Researcher: The target is an ESAT-6-like protein from Nonomuraea, with this sequence: MGAEPQTQVSEADLKAAIGLIEDAATKLRTIQRDLDTAGATLKTSWVGQSEAAFHAVHVKWHERMDVILGSLHRLAENIGSSGKNYAAFNQERAEAMNHIAQLISAKPL

The starting minibinder is: NPIIEALETLEDHLEDNADYLEKEVLEEFADDPEILEEFSDPLPKVRRILRRVRRAVRRVIRALR

Predicted starting complex, target first:
Amino acid sequence: MGAEPQTQVSEADLKAAIGLIEDAATKLRTIQRDLDTAGATLKTSWVGQSEAAFHAVHVKWHERMDVILGSLHRLAENIGSSGKNYAAFNQERAEAMNHIAQLISAKPL
Amino acid sequence: NPIIEALETLEDHLEDNADYLEKEVLEEFADDPEILEEFSDPLPKVRRILRRVRRAVRRVIRALR
């Protein structure tokens, strides 16, 4: 009973960090989709060189975002591995892991 | 501590990749202000999001020590 305050502070930090990482992954994927939409819209008004330049950077942006999302997933995994085995904490971690994994697999080129 | 070491490595990796995104856009589109305008909103948002993640990871590192 006397160890609860220290354990809760550490778990609160782990829970908040995993939630922030999941929120970050969601927001990054939304930014990617908005950029994809903007690129498709602008394609109708750009001449060939500008279209080709945008496409080249857009492909590299997708590749880099994949690396970033993968790193976010590994961060959440490592943070979750350091936590105590409480059922609610493990459930939230598993939900965040699944959501981040879905975001990684949902990036068309 | 291997977990702390992994967290620090991934934190640095995130920062490096955010910097690379910015450099690639600025270098490729230096002469295309209309295209640069399309990235003017997403770039600072990505950096802000990753900075919040970095702060959260640093709090975890302190809790593990």

Modeller: All the structures and binding outcomes here come from computational prediction, not measurement.

Researcher: How does the binder fare with E34I, E38M and I49W, all in its second helix?

Modeller: It comes out far behind the starting design in the prediction. Originally, Glu34 grazes the target's Trp46, Glu38 rests against its Leu42, and Ile49 sits among its Ala24, Lys27 and Leu28. The mutant has no reliable placement on the target, so its new contacts are unknown and no single substitution can be blamed.

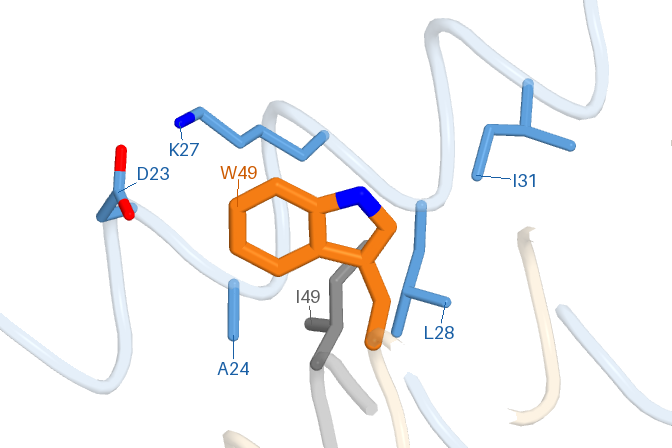
I49W beside target Ala24, Lys27 and Leu28, with the old side chain gray, the new one orange and target residues blue. These views use one predicted model apiece and draw its polar contacts as dashes; the description keeps to bonds found in a majority of the models.

Researcher: What about Y20F, P42L and A56D, spread over both helices?

Modeller: This mutant ranks far worse, and its position is uncertain. In the starting design, Tyr20 lies against target Arg64, Pro42 against Trp61, and Ala56 against Ala17. Putting a charged aspartate into a small nonpolar contact could be costly, but that effect cannot be separated from the others.

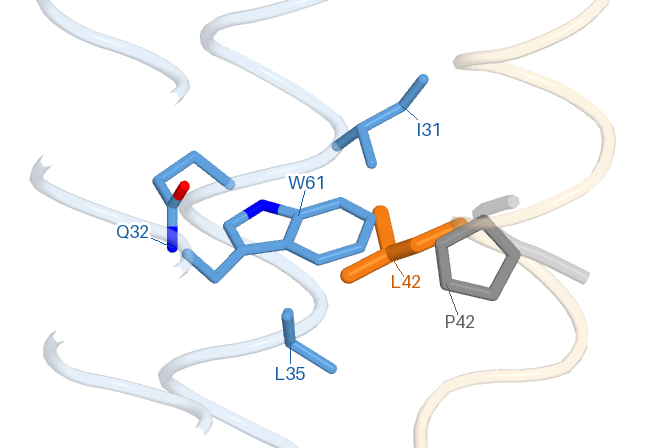
P42L near target Ile31, Leu35 and Trp61, with the mutant laid onto the earlier design's pose.

Researcher: And V57I alone, in the second helix?

Modeller: It is predicted to bind more weakly. The binder's Val57 meets target Leu75, while the isoleucine version finds no dependable pose. Both side chains are hydrophobic and branched, so there may simply be little room for an extra carbon.

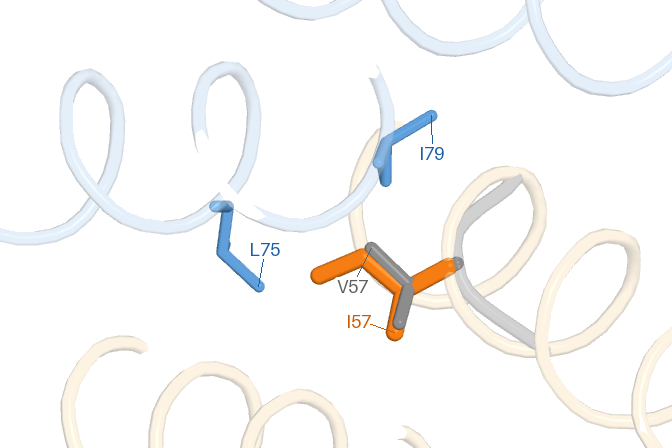
V57I near target Leu75 and Ile79, with the mutant superimposed on the earlier design's pose.

Researcher: What does I49F do?

Modeller: The mutant falls far behind in the prediction. The binder's Ile49 nestles against target Ala24, Lys27 and Leu28, but with phenylalanine the complex cannot be modelled with confidence. I infer that a rigid ring suits this patch less well than a compact aliphatic group.

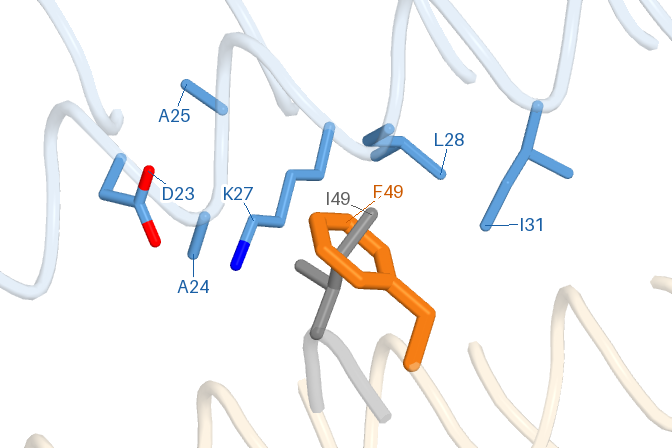
I49F with target Ala24, Lys27, Leu28 and Ile31.

Researcher: Suppose the first helix takes Y20Q, L21K and E28H.

Modeller: Predicted binding is much weaker, with no trustworthy arrangement of the chains. Beforehand, Tyr20 touches target Arg64, Leu21 covers Trp61 and Arg64, and Glu28 touches Val57. Lysine at 21 would trade hydrophobic cover for a positive charge beside an arginine, a plausible penalty that this mutant does not isolate.

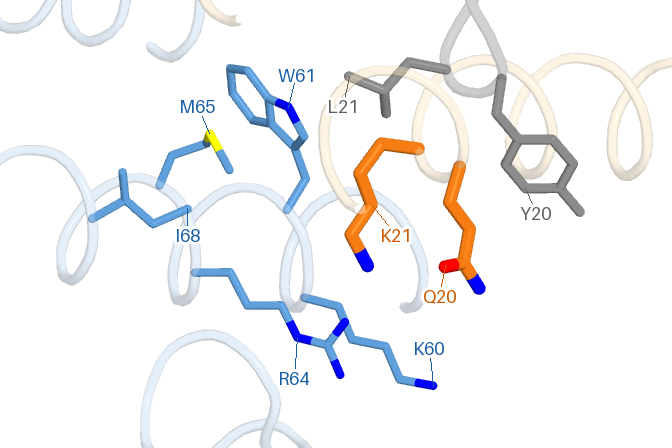
L21K and Y20Q near target Lys60, Trp61 and Arg64.

Researcher: How does E38I compare, in the second helix?

Modeller: It comes out ahead in the prediction and becomes the incumbent. Glu38 touches target Leu42, whereas Ile38 reaches both Leu42 and Trp46. These nonpolar neighbours probably prefer a hydrocarbon to a carboxylate. Elsewhere, the binder's Val53 picks up a contact with target Leu20.

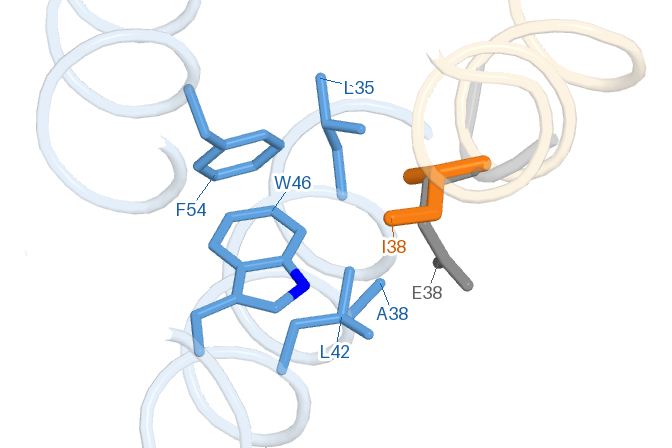
E38I among target Leu35, Leu42, Trp46 and Phe54.

Researcher: With Ile38 in place, what happens with I49W on its own?

Modeller: It ranks far worse than the incumbent. Tryptophan keeps target Ala24 and Lys27, but exchanges the hydrophobic Leu28 for the charged Asp23. Distant contacts go too: binder Leu7 leaves target Asn78, Leu64 leaves Ser82, and Glu24 loses a salt bridge to Arg64. Together with the phenylalanine result, this suggests that a ring at 49 disturbs how the binder sits.

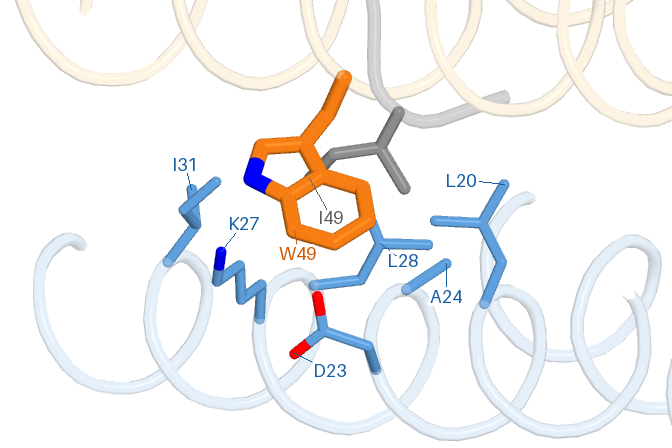
I49W beside target Asp23, Ala24, Lys27 and Leu28.

Researcher: And L7M, early in the first helix?

Modeller: The prediction has it about level, so the incumbent stays. Leu7 touches target Asn78 and Ile79, while methionine meets Leu75 instead. The binder's Ile3 takes over Asn78 and Ile79, and Ala6 reaches Leu75, but Leu10 and Leu14 give up some target contacts. The gains and losses appear to cancel.

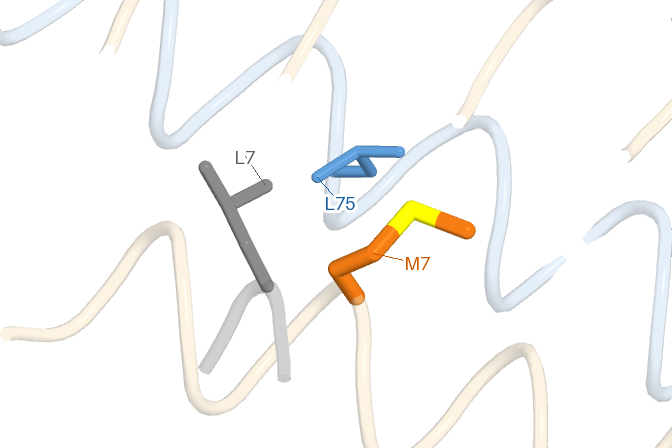
L7M beside target Leu75, with the old binder laid onto the new pose.

Researcher: What comes of V53A, in the second helix?

Modeller: That mutant is predicted to bind much more weakly. The binder's Val53 contacts target Leu20 and Leu72, and with alanine no convincing pose emerges. Removing the valine's methyl branches probably leaves a gap between those leucines.

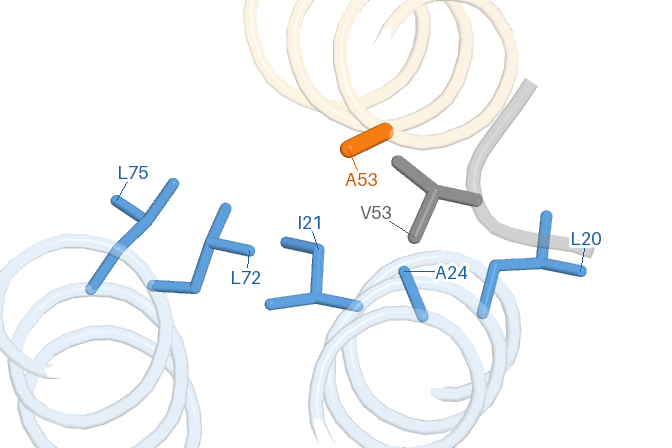
V53A among target Leu20, Ile21, Leu72 and Leu75.

Researcher: What about L10E, in the first helix?

Modeller: It ranks better, and Glu10 is carried forward. Leu10 lies against target Arg74 and Leu75. Glutamate keeps both contacts while adding a salt bridge to Arg74 and a hydrogen bond to Ser71. Its carbon stem seems to do the leucine's job, and its charged tip finds polar partners. The binder's Ile3 also reaches target Ser81.

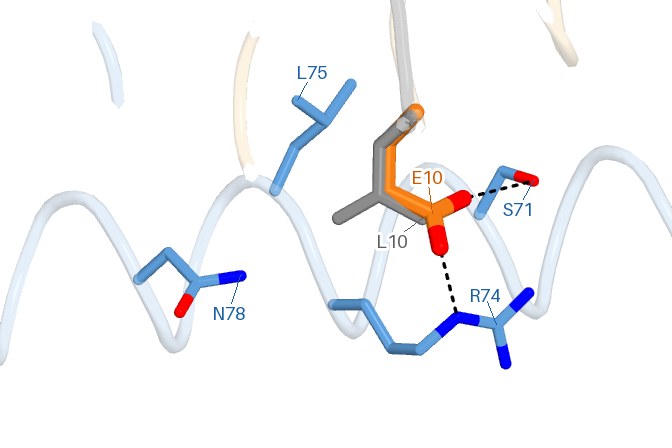
L10E with target Ser71, Arg74 and Leu75.

Researcher: Does L64I, near the binder's C-terminus, change anything?

Modeller: Its rank hardly moves, and Leu64 stays. Leucine touches target Val9 and Ser82, while isoleucine retains only Ser82. That Val9 contact, at the edge of the interface, appears to contribute little.

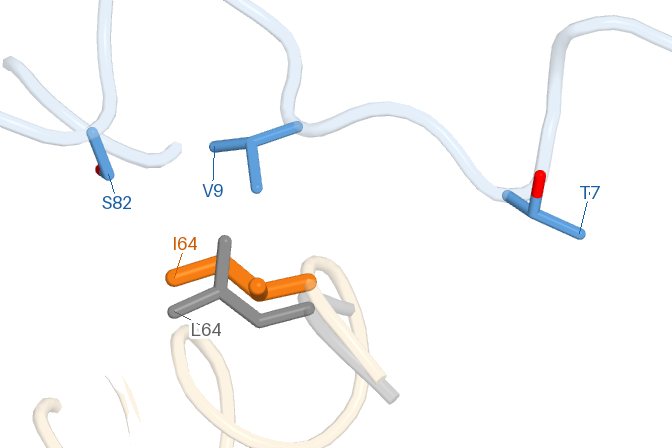
L64I near target Thr7, Val9 and Ser82.

Researcher: How about P42S, within the second helix?

Modeller: Predicted binding is about the same, so the proline remains. Serine keeps Pro42's contact with target Trp61 and adds Leu35. Binder Arg59 gains a salt bridge to target Asp13, while Glu24 loses its bridge to Arg64. Proline usually strains a helix, but replacing it brings no evident benefit here.

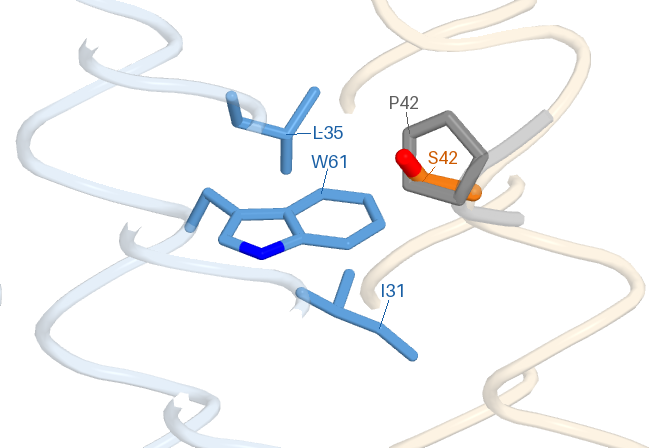
P42S near target Ile31, Leu35 and Trp61.

Researcher: Take A6L, D32L and V53F together, one in each helix and one in the loop.

Modeller: They put the mutant far behind in the prediction, and its docking is unresolved. In the incumbent, Ala6 only brushes target Asn78, Asp32 is just within reach of Ser50, and Val53 sits against Leu72. If alanine is too small at 53, phenylalanine may be too large, though the other substitutions could also be responsible.

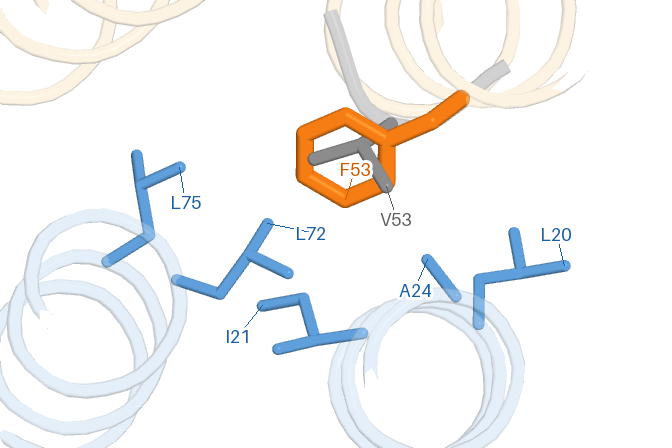
V53F among target Leu20, Ile21, Leu72 and Leu75.

Researcher: And V25L and F29I in the first helix, with V46I in the second?

Modeller: This mutant is predicted to bind more tightly, and all three substitutions join the incumbent. Val25 touches target Trp61, while the longer leucine also reaches Val57 and Lys60. Ile29 keeps Val57 but gives up the phenylalanine's contact with Ala53. Ile46 retains the valine's contacts with Leu28, Ile31 and Met65, but not Trp61.

Nearby, binder Ile35 gains target Ser50, Ile38 gains Leu35, and Phe39 gains His58. Binder Pro42 and Leu43 leave Trp61, and Glu24 loses its salt bridge to Arg64. The hydrophobic side chains may settle into a better overall fit, but none can take the credit alone.

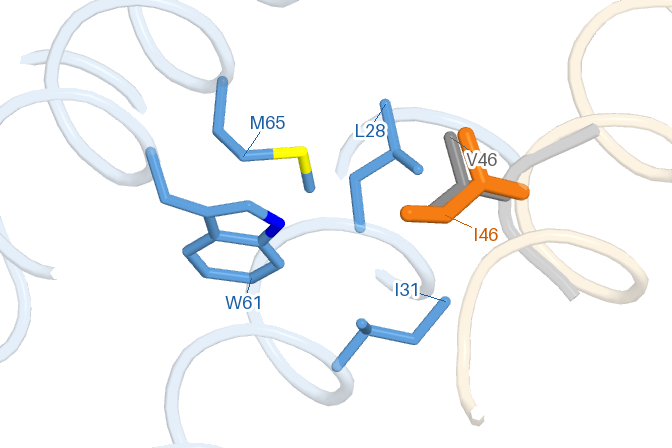
V46I among target Leu28, Ile31, Trp61 and Met65.

Researcher: What does D32N do in the binder's loop?

Modeller: It ranks about the same, and Asp32 is kept. Aspartate skims target Ser50 and Ala53, and asparagine skims only Ala53. With so little contact, the charge seems unimportant.

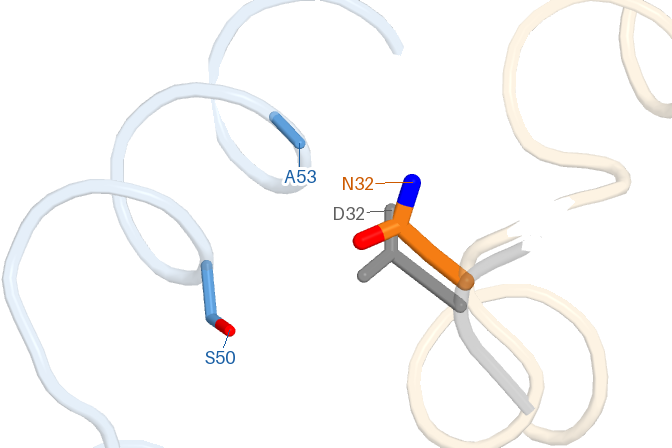
D32N near target Ser50 and Ala53.

Researcher: And A63I, toward the end of the second helix?

Modeller: The prediction shows no real difference, so Ala63 stays. Alanine touches target Val9, whereas isoleucine meets Ser10 and Asp13, and binder Leu64 loses Val9 as well. The added hydrophobic bulk lands on polar residues, which may explain why it earns nothing.

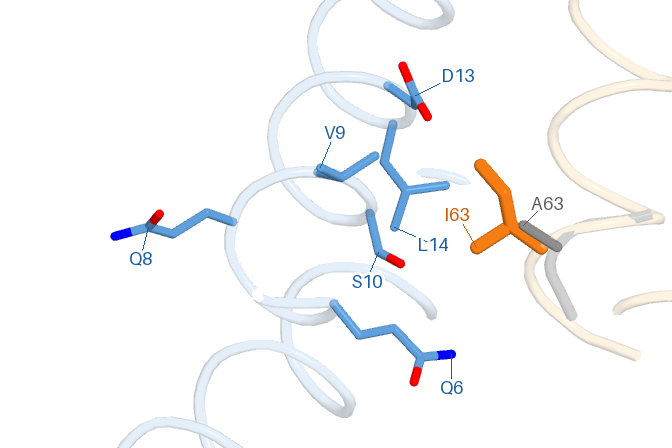
A63I beside target Val9, Ser10 and Asp13.

Researcher: What if position 29 changes again, with I29L?

Modeller: The mutant ties with the incumbent in the prediction, and Ile29 remains. Either side chain rests against target Val57, so this contact seems indifferent to where the branch falls.

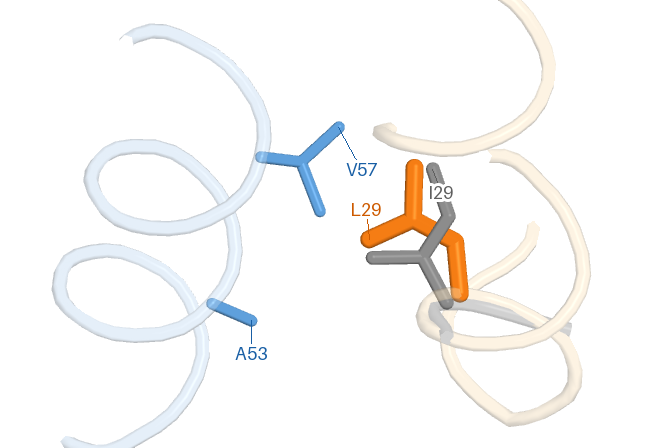
I29L near target Ala53 and Val57.

Researcher: How does L7I fare?

Modeller: It ranks worse, so Leu7 stays. In the incumbent, leucine touches target Leu75, Asn78 and Ile79, and isoleucine loses Leu75. Farther off, binder Pro42, Leu43 and Ile46 regain target Trp61, while Ile35 loses Trp46, Phe39 loses His58, and Pro42 loses Ile31. Since methionine is tolerated at 7, branching next to the backbone may be the difficulty, although the wider rearrangement leaves the cause uncertain.

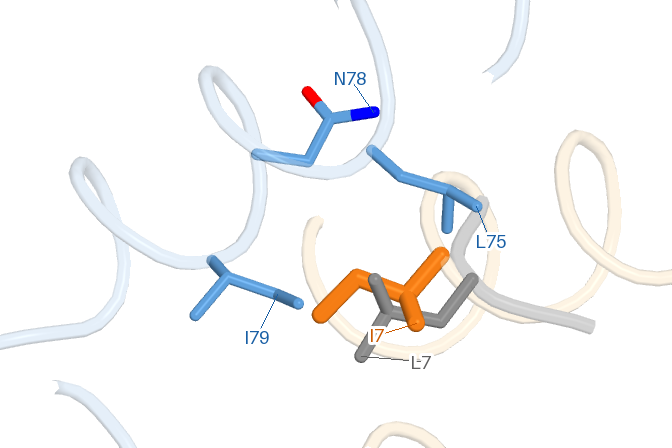
L7I with target Leu75, Asn78 and Ile79.

Researcher: Which design is best overall?

Modeller: The one carrying L10E, V25L, F29I, E38I and V46I. It ranks far better than the start, and its interface is predicted with confidence. Its sequence is: NPIIEALETEEDHLEDNADYLEKELLEEIADDPEILEIFSDPLPKIRRILRRVRRAVRRVIRALR

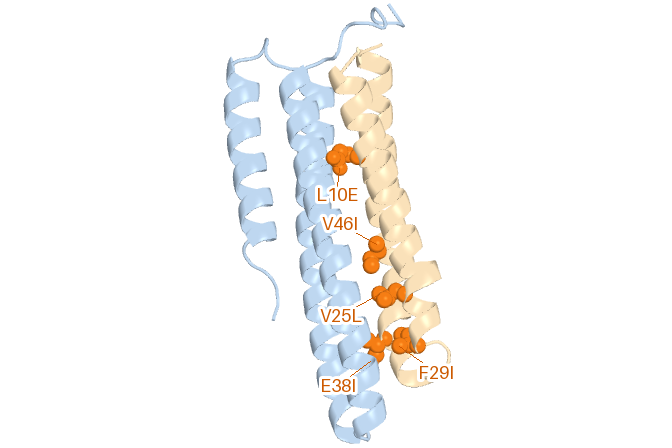
The final complex, with the target pale blue, the binder pale orange and side chains that differ from the start as orange spheres.

Researcher: So what does this target want from a binder?

Modeller: The predictions favor a long hydrophobic face with carefully sized side chains. On the binder's second helix, that means isoleucine at 38 against target Leu42 and Trp46, isoleucine at 49 against Ala24 and Leu28, and valines at 53 and 57 against Leu72 and Leu75. Binder Leu21, Leu25 and Phe39 cover target Trp61, and Ile46 meets Leu28, Ile31 and Met65, though none of these is tested alone.

On the first helix, the predictions favor leucine or methionine at 7, and glutamate at 10, where target Arg74 and Ser71 offer polar partners. Binder positions 29, 32, 42, 63 and 64 tolerate the single substitutions tried, without gain. The changes to avoid are an aromatic ring at 49, shrinking 53 to alanine, and isoleucine at 7 or 57.